Mutating a minibinder against the Lon proteolytic domain-containing protein of Turicibacter sanguinis

Target sequence: MPKDGPSAGVAIASALTSALTGRKTRREIGMTGEITLRGRVLEIGSVKEKVIAAHQAGLKEIILPKDNKKNLVKVPNKIKKAFKFHFTDSLEEVLKIVLK

Starting binder sequence: SLKLISVDELRELIEKSKRVVEEYKKNKTKDKKYEIFYYSSYIVSLAREQADNFSDEMIKLVNEFKYDIRDFYIKLIKEIFESNQ

Backbone model:
């Protein structure tokens, strides 16, 4: 069974960094992914559903784990064309994209 | 995700995290840096997910923790954005 406890996601890490440093975030960017103790951003499930939900929410850019690039094959092309995709595998990469 | 954190467990988690910050100050390694990011985000996630079960004392502990790590975050972000040579 999976481990207990809340996930430590890139969204929470980014929000915490924003709050502590005073740098604001780019609100037009969706993000997904989990961070590890070694600074990696792990691949996630349900990529298609998450991309479609971001499109319905009106977002223009989305940050995905680099290992999830392969999962975009199942997303309709018209939806993929609506986004600027960022593929990341470390929290530092995420922060450079999302912080102003 | 059914186990609620106790105030004592929260204190222990915060203390472990602060020790890693002090170790990082003495020997700045990539592993310690990412360990701090992980624990800080995890502590904040607990406060959000379990908000209904957080006492005023637990909220105060998290806020004090965030204050204590602020300089680490400011320095790190400066390095990330200004270190381009």
């Amino acid at each position: 069974m999976p481990k207990d406890g809340p996930s430590a996601g890139v969204a929470i890490a980014s929000a915490l960094t924003s709050a502590l440093t005073g740098r604001k975030t780019r609100r037009e960017i969706g993000m997904t992914g989990e961070i590890t103790l070694r600074g990696r951003v792990l691949e996630i499930g349900s990529v298609k559903e998450k991309v479609i939900a971001a499109h319905q929410a009106g977002l223009k850019e989305i940050i995905l784990p680099k290992d999830n690039k392969k999962n975009l094959v199942k997303v309709p092309n018209k939806i993929k064309k609506a986004f600027k995709f960022h593929f990341t595998d470390s929290l530092e990469e995420v922060l450079k994209i999302v912080l102003k | 995700s059914l186990k609620l954190i106790s105030v004592d467990e929260l204190r222990e988690l915060i203390e472990k995290s602060k020790r890693v910050v002090e170790e990082y100050k003495k020997n700045k390694t990539k592993d310690k840096k990412y360990e701090i990011f992980y624990y800080s985000s995890y502590i904040v996630s607990l406060a959000r997910e379990q908000a209904d079960n957080f006492s005023d004392e637990m909220i105060k502990l998290v806020n004090e923790f965030k204050y204590d790590i602020r300089d680490f975050y400011i320095k790190l972000i400066k390095e990330i954005f200004e270190s381009n040579q």

All structures and outcomes here were computed predictions, not experimental measurements.

Step 1. In silico, the binder mutations S40P and L46V sharply lowered affinity relative to the starting design, which remained the template. Both lay in helix 2, where S40 had grazed target L16 and L46 had rested on target P6. The variant could not be placed reliably. Proline lacks the backbone NH that a helix needs for hydrogen bonding, making it the likelier culprit.

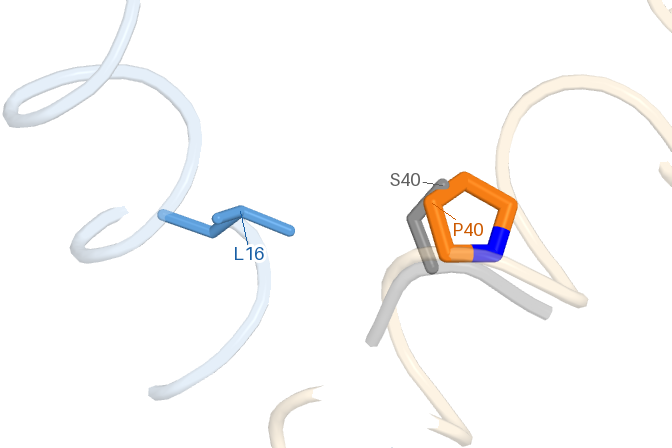
S40P overlaid on the template's pose near target L16, with the old side chain gray, the new one orange and the target blue. Each close-up shows one of several predicted models, with close polar atoms joined by dashes; the text goes by what most predictions agree on, which may be fewer bonds.

Step 2. With K33P and Y38->E, the binder was predicted to grip far worse, and its pose became uncertain. In helix 2, K33 had formed a salt bridge with target E92, while Y38 had lain against target A8, I35, T36 and L37. Losing that bridge, straining the helix or putting a charge on a largely nonpolar patch could each have contributed.

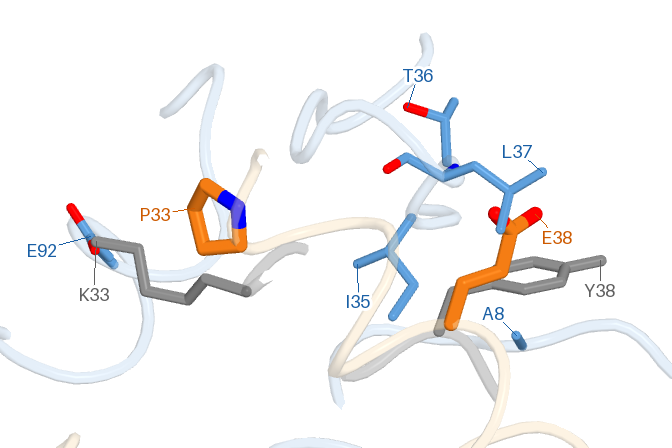
Y38->E and K33->P overlaid on the template's pose, with target A8, I35, T36, L37 and E92.

Step 3. Modeling suggested that, upon F37->Y and K66->P, the binder lost much of its affinity. F37 had contacted target L91 and L95, and K66 had met target L16, but no dependable binding mode remained. Proline may have distorted helix 3, or the added hydroxyl may have been a poor match for the leucines.

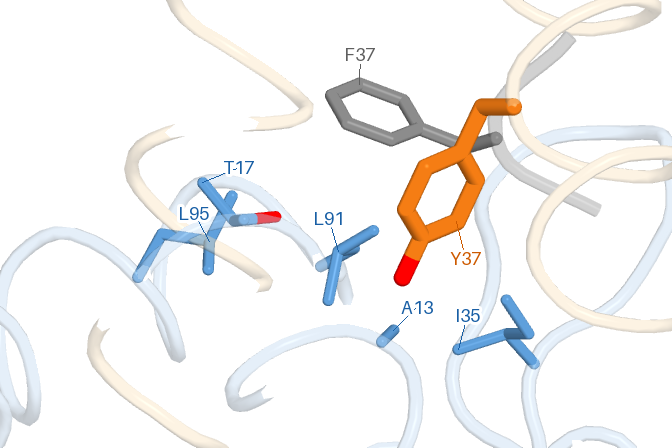
F37->Y overlaid on the template's pose, with target A13, T17, I35, L91 and L95.

Step 4. The predicted affinity of the F37->M, R70->K variant increased, and it became the template. M37 kept target L91 but gave up L95, which binder I80 picked up. In helix 3, K70 only brushed target L20, where arginine had packed. Binder Y38, S45 and L46 also lost contacts, so the gain was not obvious from the interface. Flexible methionine may have let the helices settle better, though neither mutation was tested alone.

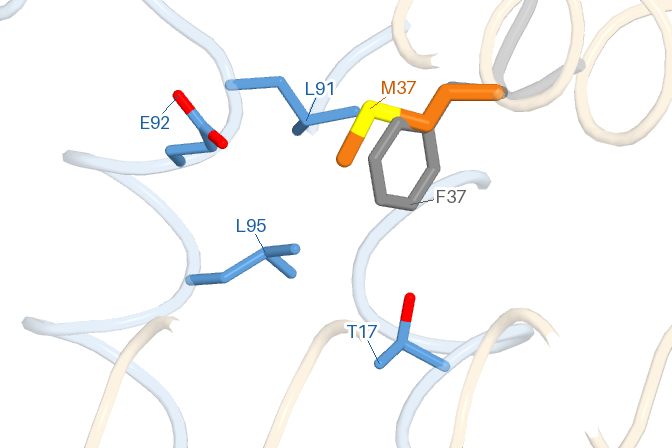
F37->M beside target T17, L91, E92 and L95.

Step 5. In silico, K66->L and I74->K left affinity about the same, and the template stayed. Position 66 loosened its hold on target L16, while K74, further along helix 3, leaned on target L20 and T21 more than isoleucine had. Binder I77 and I80 lost some packing, so gains and losses plausibly cancelled.

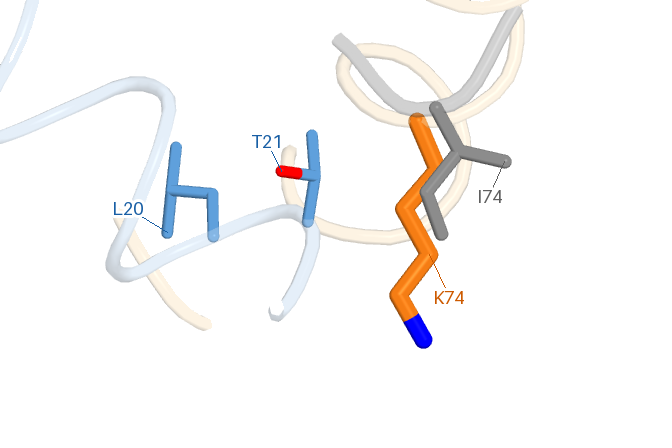
I74->K beside target L20 and T21.

Step 6. With Y34->F and S41->T, the binder was expected to grip better, and both helix 2 mutations entered the template. F34 stayed against target R38 and G39 but lost the tyrosine's contact and hydrogen bond with target E92. Serine at 41 had met only target A13, whereas threonine also reached I12 and I35. Its extra methyl group may have filled a small hydrophobic gap, although the credit belonged to the pair.

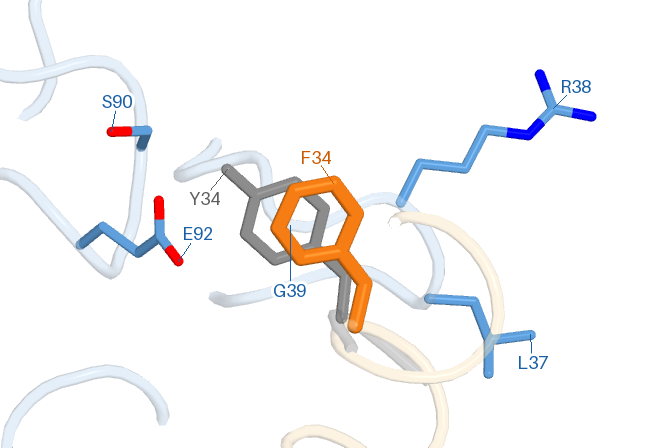
Y34->F beside target L37, R38, G39, S90 and E92.

Step 7. Modeling suggested that the binder retained its affinity upon L13->D and R48->M, and neither was kept. In helix 1, position 13 lost a glancing contact with target M1. In helix 2, M48 rested on target I12 as arginine had, suggesting that this contact needed only the hydrocarbon part of the side chain.

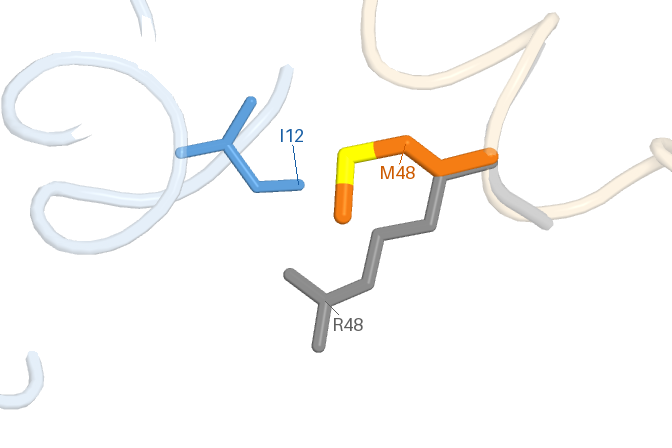
R48->M beside target I12.

Step 8. The computed affinity of the Y38->D, S83->A variant fell steeply. D38 made hydrogen bonds to the backbone of target L37, R38 and G39, but lost the ring's packing against target M1 and I35. S83, late in helix 3, had merely grazed target K96, so position 38 was the likelier cause. The new bonds probably could not repay the cost of removing a ring and stripping water from a carboxylate.

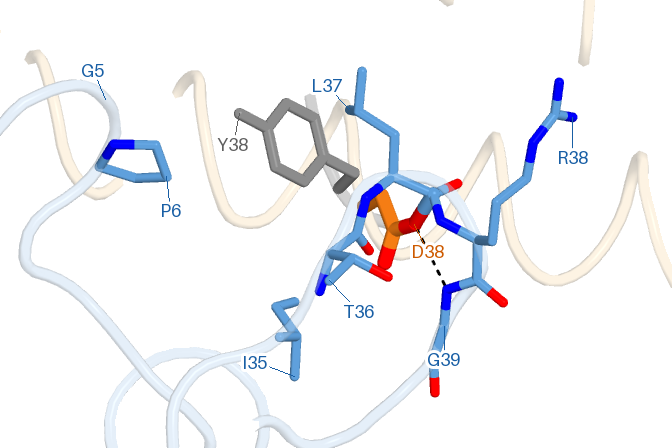
Y38->D beside target I35, T36, L37, R38 and G39.

Step 9. In silico, I77->S and F81->Q lowered affinity. In helix 3, I77 had covered target T17, T21, R23 and L99, while serine managed only T21 and a backbone hydrogen bond to R23. F81 had lain across target R23, K96 and L99, while glutamine hardly reached R23. This end of the interface appeared to need nonpolar bulk.

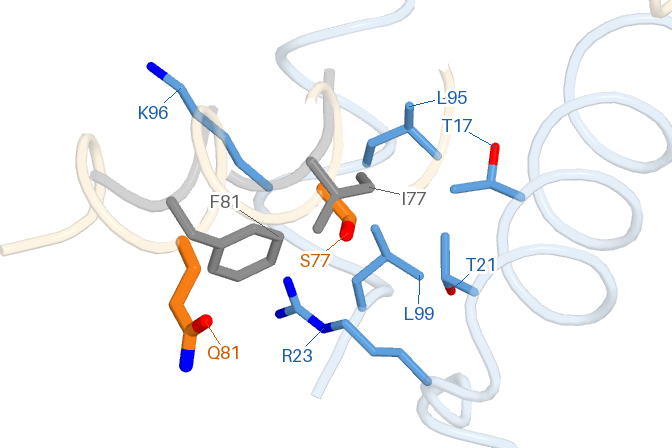
I77->S and F81->Q beside target T17, T21, R23, K96 and L99.

Step 10. With D31->E and F81->M, the modelled grip was about the same, leaving the template unchanged. Either acid at 31, in helix 2, only skimmed target L37. M81 lost target R23 but held K96 and L99, suggesting that a flexible hydrophobic side chain could stand in for the ring.

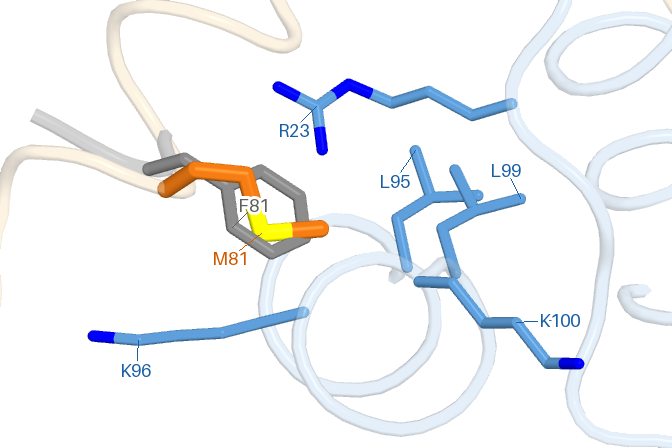
F81->M beside target R23, K96 and L99.

Step 11. Modeling suggested that affinity held steady upon K66->M and F81->I, which were not carried forward. M66 lightly touched target L16 and L20, and I81 kept only target R23. Binder K33 lost its salt bridge to target E92, while binder N84 gained a hydrogen bond to target K96, perhaps in compensation.

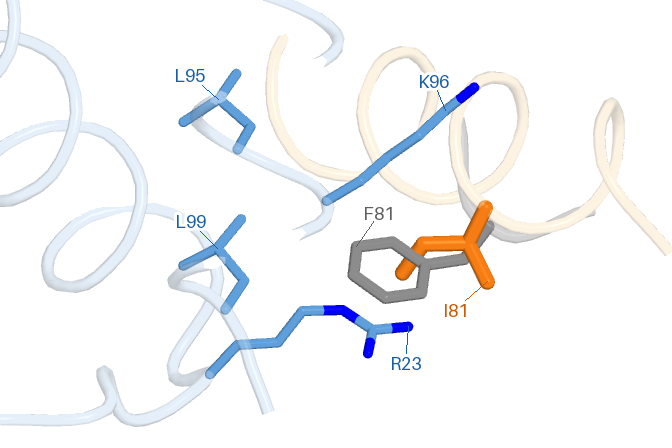
F81->I beside target R23, L95, K96 and L99.

Step 12. The predicted affinity of the L76->M, E82->N variant increased, making it the template. In helix 3, position 76 traded faint contacts with target E92 and L95 for a faint one with T17, and position 82 had no lasting contact before or after. These contacts did not explain the gain. An indirect effect was possible, since binder F34 now reached target E92 and binder I77 reached target L95, although other packing was lost.

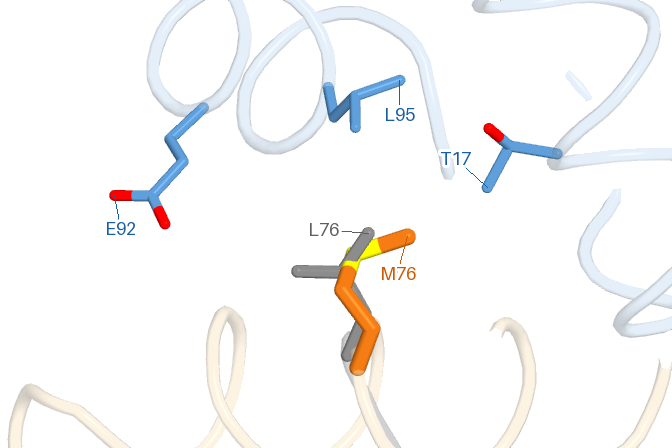
L76->M beside target T17, E92 and L95.

Step 13. In silico, K3->P and F81->R reduced affinity. Position 3, in a loop, made no steady contact in either form. F81 had rested on target R23 and L99. Arginine lost L99 and put its positive charge next to R23, a repulsion that probably outweighed its new hydrogen bond to the backbone of target K100.

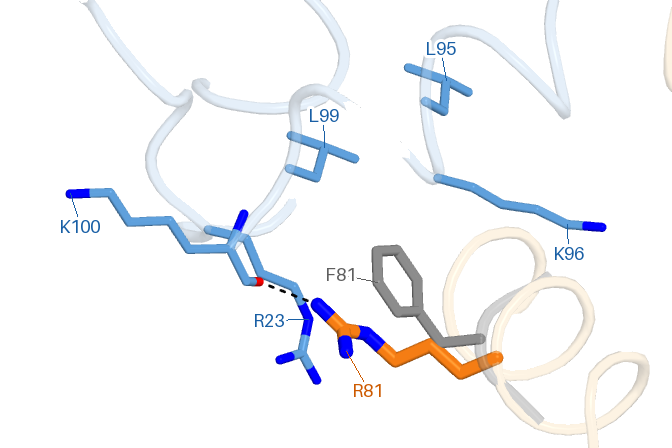
F81->R beside target R23, K96, L99 and K100.

Step 14. With M37->W and I77->F, the binder was predicted to grip far worse. W37 kept target L91 and added E92, but F77 lost target T17 and L95. Binder F34 and F81 also came away from target E92 and L99, respectively. One or both rings may have been too bulky for the helices to sit closely.

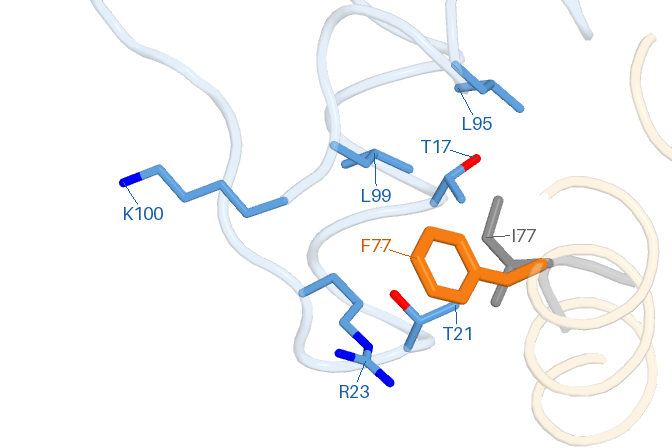
I77->F beside target T17, T21, R23, L95 and L99.

Step 15. Modeling suggested a large loss of affinity upon Y38->I and T41->F, with no trustworthy pose. Y38 had covered target I35, T36 and L37, and T41 had fitted among target I12, A13 and I35. Isoleucine may have lacked the tyrosine's reach, and phenylalanine may have overfilled a space suited to a small residue.

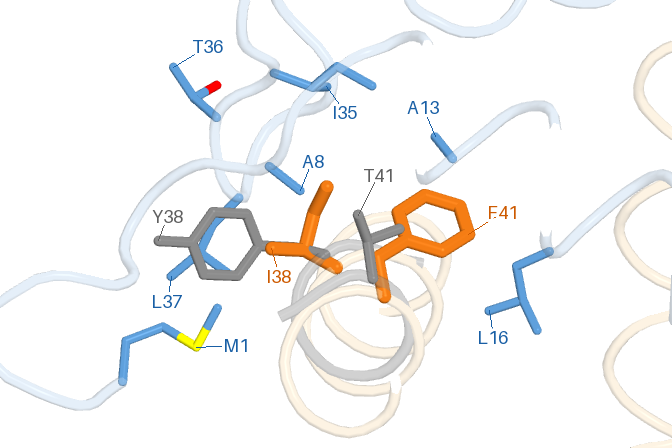
Y38->I and T41->F overlaid on the template's pose, with target A13, L16, I35, T36 and L37.

Step 16. The computed affinity of the M37->V, F81->Y variant decreased. Valine, shorter and less comfortable in a helix, only brushed target I35 and L91, where methionine had packed against L91. Y81 kept target R23 but exchanged packing on target L99 for a hydrogen bond to its backbone. Either loss of nonpolar contact could have been responsible.

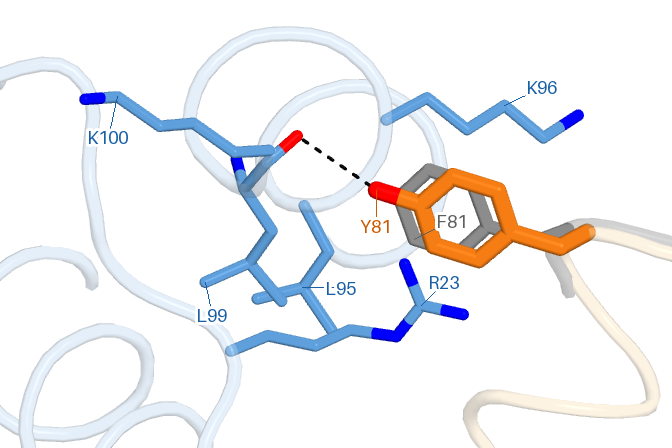
F81->Y beside target R23, K96 and L99.

Step 17. In silico, K66->Q and Y73->Q greatly lowered affinity, and the binder's placement became unreliable. In helix 3, Y73 had spanned target L16, T17 and L20. K66 had only skimmed that surface, and variants with leucine or methionine there had held level, so losing the aromatic ring was the more probable cause.

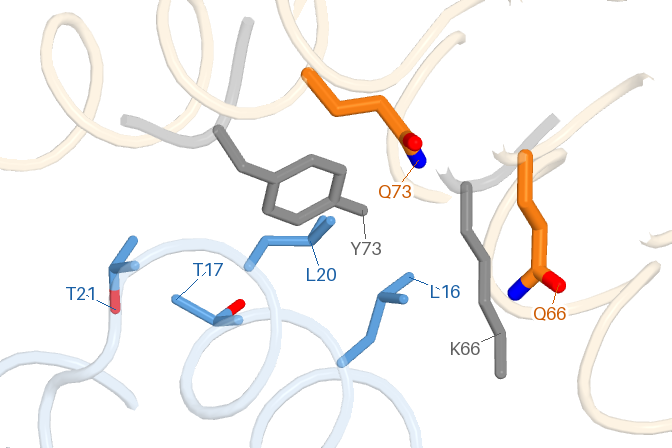
Y73->Q and K66->Q overlaid on the template's pose, with target L16, T17, L20 and T21.

The best design was the template from step 12, carrying Y34->F, F37->M, S41->T, R70->K, L76->M and E82->N. It was predicted to bind far better than the starting design, with a confidently modelled interface.

Final binder sequence: SLKLISVDELRELIEKSKRVVEEYKKNKTKDKKFEIMYYSTYIVSLAREQADNFSDEMIKLVNEFKYDIKDFYIKMIKEIFNSNQ

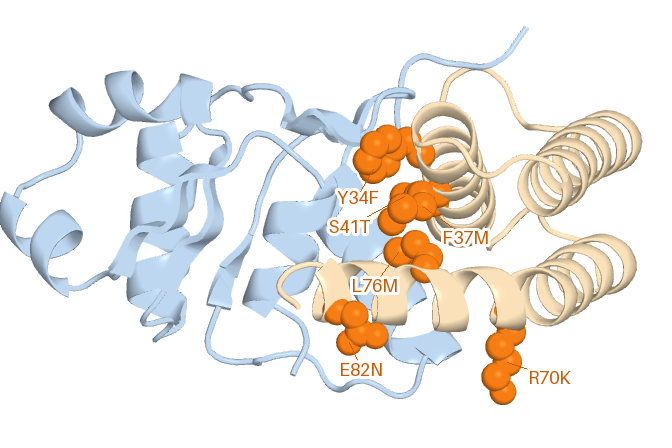
The final complex, with the target pale blue, the binder pale orange and the side chains that differ from the start as orange spheres.

Overall, the predictions favored a closely fitted, mostly nonpolar face on binder helices 2 and 3. Because mutations came in pairs, the preference at each position remained an inference. On helix 2, the favored residues were tyrosine at 38 against target I35, T36 and L37, a small threonine at 41 among target I12, A13 and I35, and a flexible methionine at 37 on target L91. Around them, binder F34 covered target R38, G39 and E92, binder V44 met target I12 and L16, and binder K33 paired with target E92.

On helix 3, the predictions favored tyrosine at 73 over target L16, T17 and L20, and isoleucine at 77 among target T17, T21, R23, L95 and L99. Binder position 81 suited a hydrophobic residue, with phenylalanine, methionine and isoleucine variants faring similarly.

The predictions argued against prolines within these helices, acids at binder position 38, small or polar replacements at 73 and 77, and a positive charge beside target R23. Size mattered too, as variants with tryptophan or valine at 37, or phenylalanine at 41 or 77, all fell behind. New hydrogen bonds repeatedly failed to rescue variants that had lost hydrophobic packing.